Researcher: The target is phosphate acetyltransferase from Hyphomicrobiales, possibly a single domain of it: MRIGARASVSRRFEPAEIAAFHRLAGAPEADASTVPEPLVAGMISHLLGVELPGRGTNYLKQSLDFHHAAPASRALVASVEITRLRPEKHLCDLATTVTCDDGRLIATGRALVYVEDVASREPAPDREAS

The starting nanobody is: QVQLQESGGGLVQAGGSLRLSCTASGRTFFINYMGWFRQAPGKDREFVAAIVVIVGKTDNAGSVKGRFTISRDNAKNTVYLQMNSLKPEDTAVYYCAALIGDYPRDPNRYDYWGQGTQVTVSS

Where does it sit?

Modeller: On target strands carrying R6, V77, S79 to E81, A95 to T97, T99 and T108, and on loops carrying H68 and D101 to L105. Numbering runs sequentially along each chain, without an antibody scheme. All structures and binding outcomes here are computed predictions, not measurements.

Researcher: What does F30I do in CDR1?

Modeller: It is expected to hurt badly. The nanobody's F30 rests on target A95, T97 and T108, and the variant has no reliable predicted placement. A shorter, branched side chain probably cannot cover that surface as the flat ring does.

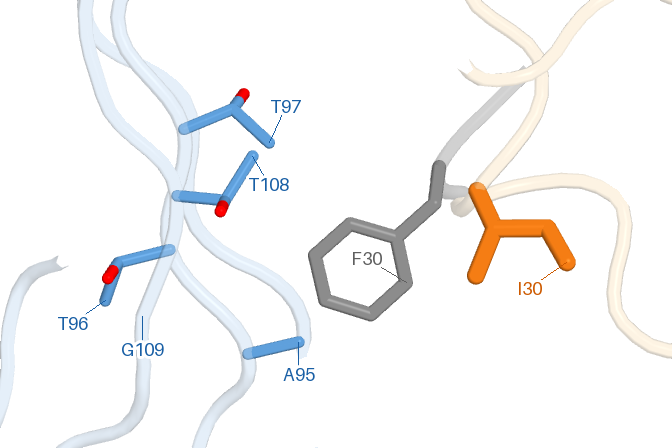
F30I, overlaid on the earlier pose, by target A95, T97 and T108, with the old side chain gray, the new one orange and target residues blue. These views use one predicted model apiece and draw its polar contacts as dashes; the text counts only contacts that most of the models share.

Researcher: And F30Y with D102N in CDR3?

Modeller: The pair is expected to hurt greatly, leaving the binding mode uncertain. Tyrosine adds a hydroxyl to the ring. The nanobody's D102 hydrogen-bonds to target H68 and the backbone of L105, and asparagine removes its charge. Either mutation could be responsible.

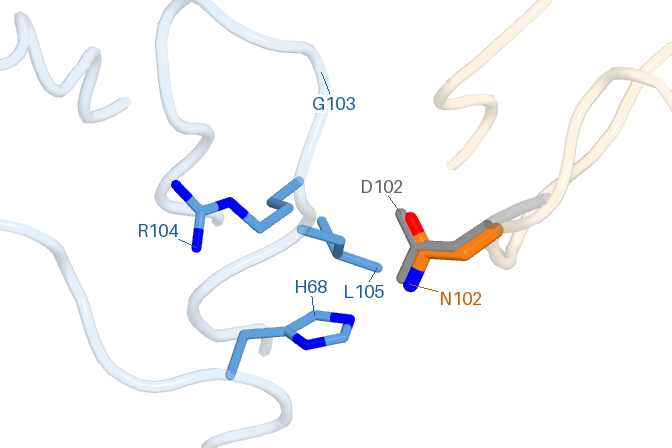
D102N, overlaid on the earlier pose, near target H68 and L105.

Researcher: What about F29D/Y33H?

Modeller: Expect it to hurt severely. The nanobody's F29 lies across target R6, S79 to E81 and A95 to T97, while its Y33 touches target G103 and hydrogen-bonds to that backbone. No dependable complex emerges. Replacing a broad ring with a negative charge near target E81 looks costly, though histidine may contribute.

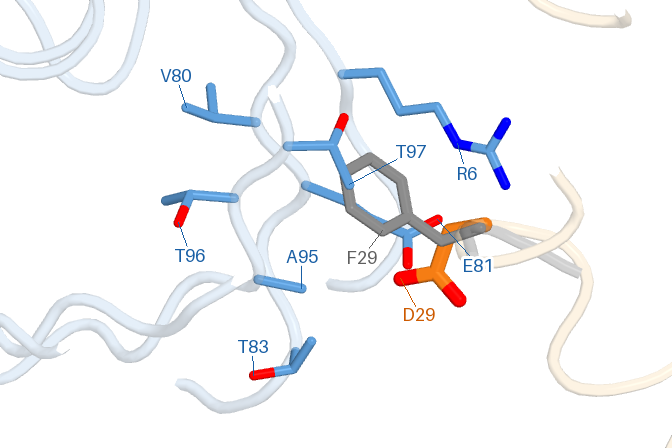
F29D, overlaid on the earlier pose, among target R6, E81, A95 and T97.

Researcher: How does N32G/D102E fare?

Modeller: It is expected to hurt a great deal, and its placement is unresolved. Glycine removes the nanobody side chain that hydrogen-bonds to target G103's backbone and touches L105. Glutamate keeps the charge at nanobody position 102 but lengthens its reach. Both could disturb the hold on that target loop.

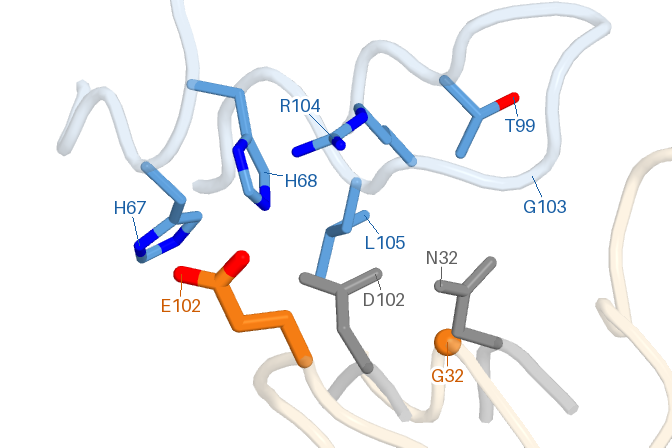
N32G/D102E beside target H68, G103 and L105.

Researcher: What happens with V52A in CDR2?

Modeller: This is expected to help greatly, and it becomes the current lead. Valine sits against target G103, whereas alanine only grazes it. Meanwhile, the nanobody's I54 gains contact with target V77, and its V55 with target T99. Trimming the side chain may let CDR2 settle better against the strands.

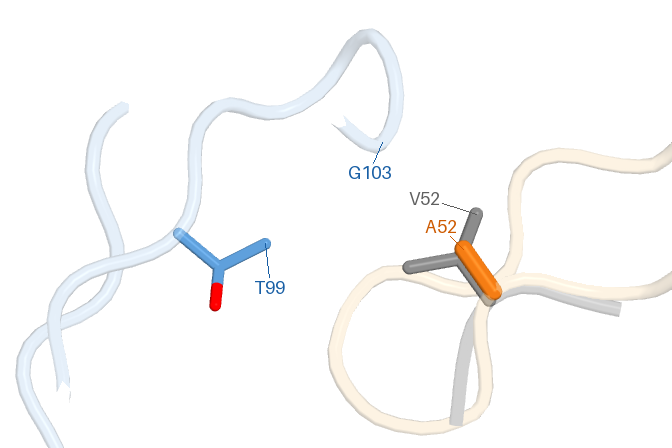
V52A near target T99 and G103.

Researcher: With that carried forward, what about N32D/D102S?

Modeller: Together they are expected to hurt heavily, with no trustworthy docking. Aspartate at nanobody position 32 loses the amide that can donate a hydrogen bond to target G103's backbone. Serine at 102 may be too short to bridge target H68 and L105.

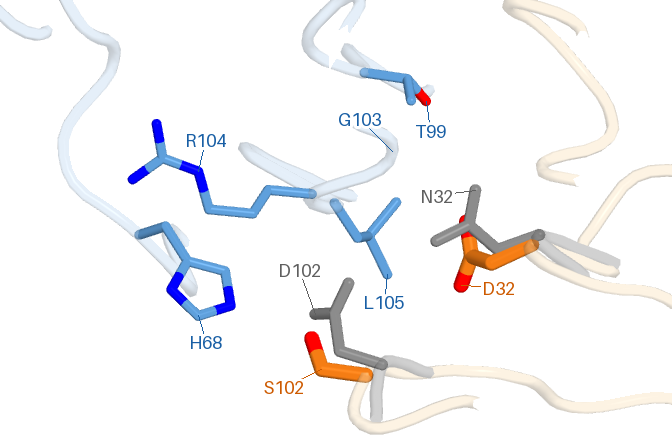
N32D/D102S, overlaid on the earlier pose, by target H68, G103 and L105.

Researcher: And N32W/G101W?

Modeller: That variant is expected to hurt sharply. In the current lead, the nanobody's N32 bonds to target G103 and its G101 just brushes target L105. The variant has no convincing placement, perhaps because the bulky rings crowd this loop.

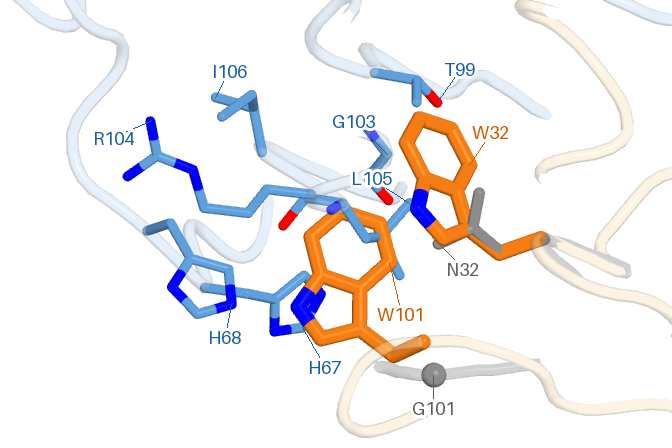
N32W/G101W, overlaid on the earlier pose, by target G103 and L105.

Researcher: What does T28L/I54F do?

Modeller: It is expected to hurt, plainly though not drastically. Leucine lacks the hydroxyl of the nanobody's T28, and the hydrogen bond to target R6 disappears. At nanobody position 54, contact shifts from target V77 and T99 to S79, T97 and T99. The nanobody's N32 gains target L105, but its V55 loses target T99. The missing bond and the rearranged packing are both plausible causes.

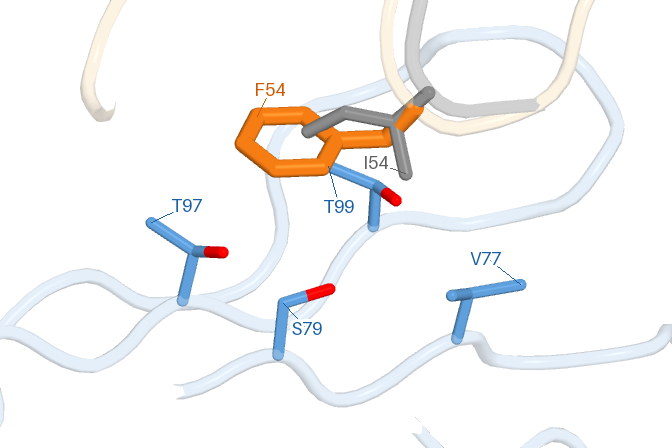
I54F near target V77, S79, T97 and T99.

Researcher: How about V55R/I100V?

Modeller: These mutations are expected to hurt considerably, and the complex becomes uncertain. The nanobody's V55 nestles against target T99 and D101, while its I100 hardly reaches target L105. Arginine might complement target D101 in charge yet fit poorly in valine's place, though I100V cannot be excluded.

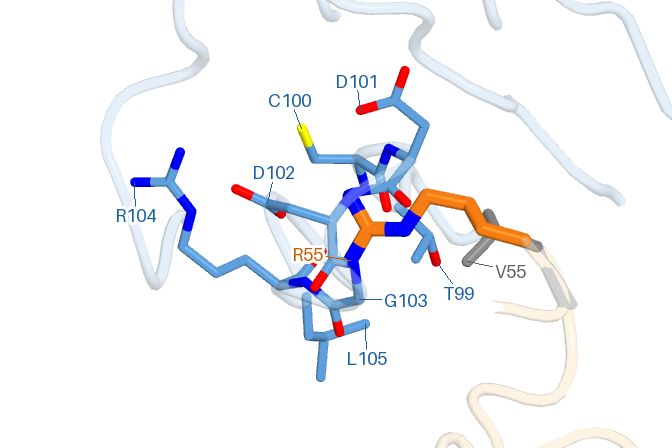
V55R, overlaid on the earlier pose, beside target T99 and D101.

Researcher: And Y33W/I54L?

Modeller: The combination is expected to help clearly and becomes the current lead. Like tyrosine, tryptophan lies against target G103 and hydrogen-bonds to its backbone. Leucine keeps target V77 but gives up T99. A broader ring may suit the exposed glycine backbone, but the contacts do not show which mutation helps.

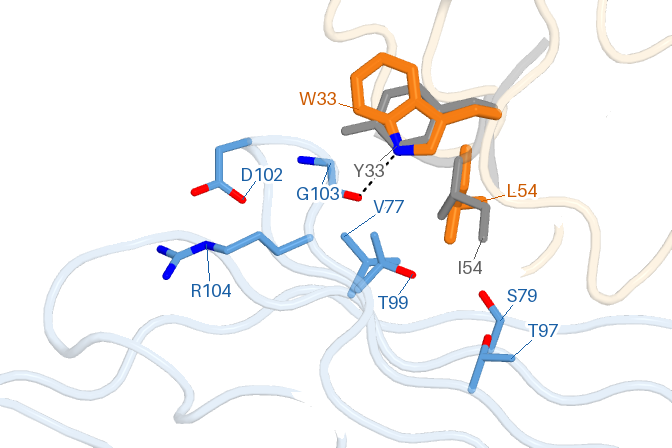
Y33W/I54L near target V77, T99 and G103.

Researcher: What does N32Q do on that background?

Modeller: It is expected to hurt markedly. Glutamine hydrogen-bonds to target T99 and touches L105, but loses asparagine's bond to the G103 backbone. The same amide on a longer side chain finds a different partner, which suggests that precise reach matters here.

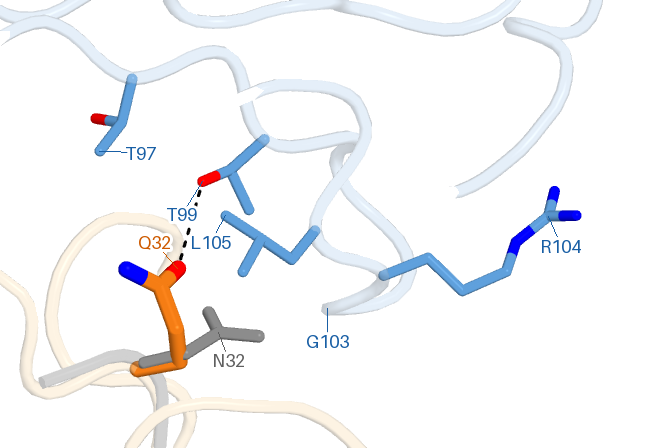
N32Q among target T99, G103 and L105.

Researcher: What about L54M/I100L?

Modeller: Expect a clear benefit: the pair should help, and it becomes the current lead. Methionine trades leucine's contact with target V77 for glancing ones with S79, T97 and T99. Nanobody position 100 still only skims target L105. These contacts do not explain the gain.

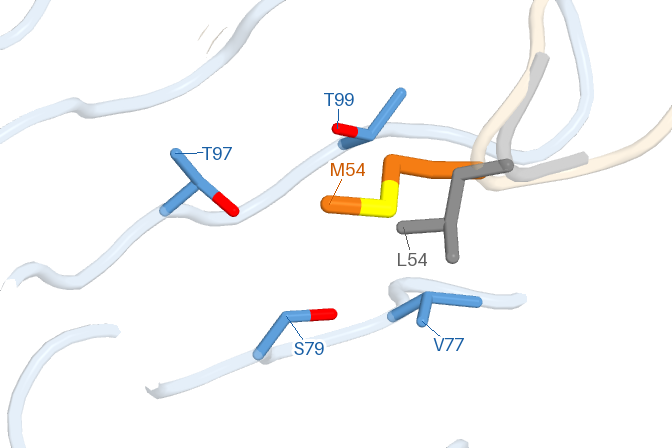
L54M near target V77, S79, T97 and T99.

Researcher: How does L100R/D102E compare?

Modeller: It is expected to hurt substantially. Glutamate retains aspartate's hydrogen bonds to target H68 and the L105 backbone, and adds packing against both. Arginine, like leucine, scarcely meets target L105. The contacts leave the loss unexplained, although the added charge or length might strain CDR3.

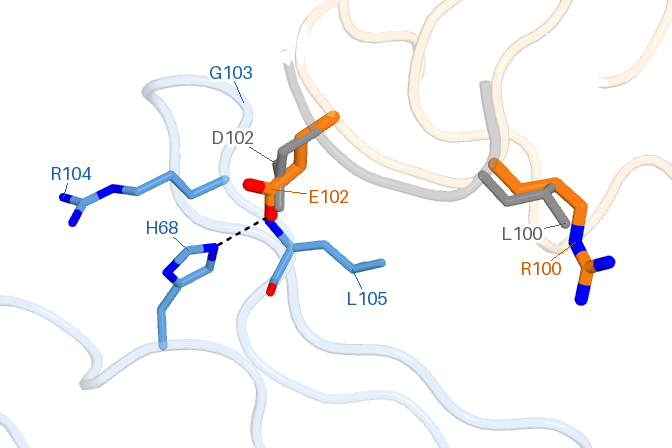
L100R/D102E beside target H68 and L105.

Researcher: And N32R?

Modeller: On its own, it is expected to hurt badly, with no credible placement. A long, charged side chain replaces the small amide bonded to target G103. Like the other replacements here, it probably cannot reproduce asparagine's geometry and bonding together.

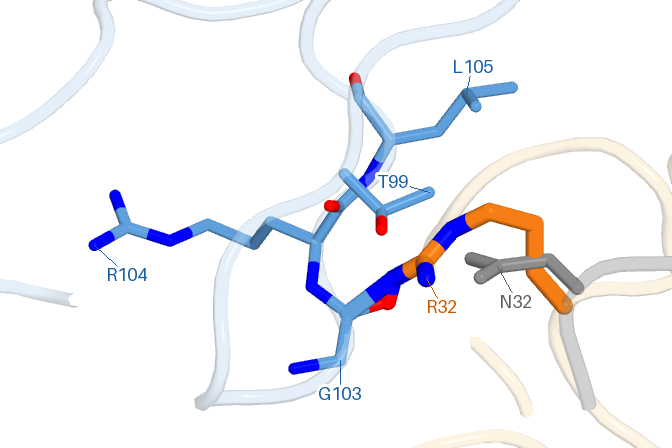
N32R near target T99, G103 and L105.

Researcher: What about V55F/D102L?

Modeller: This variant is expected to hurt severely, and its binding mode is unclear. Phenylalanine adds bulk where the nanobody's V55 meets target V77, T99 and D101. Leucine's side chain cannot hydrogen-bond to target H68 or L105. Either could account for the loss.

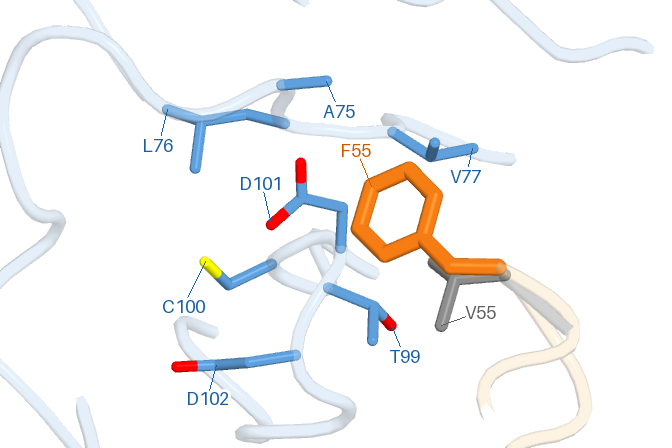
V55F, overlaid on the earlier pose, by target V77, T99 and D101.

Researcher: Which design comes out best overall?

Modeller: The one carrying Y33W/V52A/I54M/I100L, which has a confidently modelled interface and is predicted to bind far better than the start: QVQLQESGGGLVQAGGSLRLSCTASGRTFFINWMGWFRQAPGKDREFVAAIAVMVGKTDNAGSVKGRFTISRDNAKNTVYLQMNSLKPEDTAVYYCAALLGDYPRDPNRYDYWGQGTQVTVSS

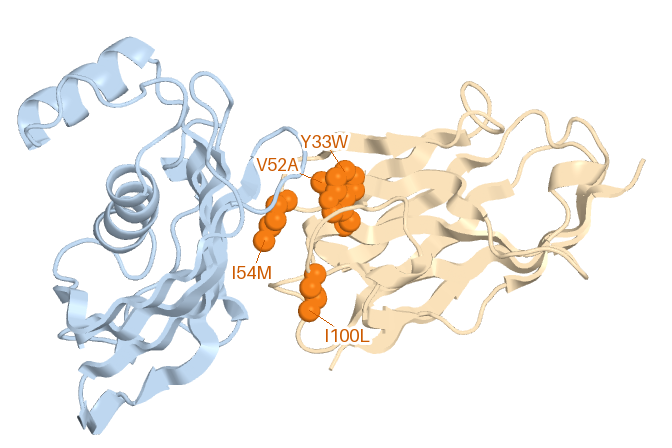
The final complex, with the target pale blue, the nanobody pale orange and side chains that differ from the start as orange spheres.

Researcher: So what does this target want from a binder?

Modeller: The predictions favor phenylalanines at nanobody positions 29 and 30 covering the target strands, with T28 hydrogen-bonding to target R6. Target G103's backbone is met by the nanobody's N32 and an aromatic at 33, tryptophan in the best design. In CDR2, they favor a small alanine at 52, compact V55 against target V77, T99 and D101, and K57, never varied, beside target D102. The nanobody's own D102 bridges target H68 and L105.

Nanobody positions 54 and 100 accept some hydrophobic swaps. The predictions argue most directly against replacing its N32 or putting isoleucine at 30. Charge at 29, bulk at 55 or 101, and changes at 102 also look unfavorable, though each appears only alongside another mutation.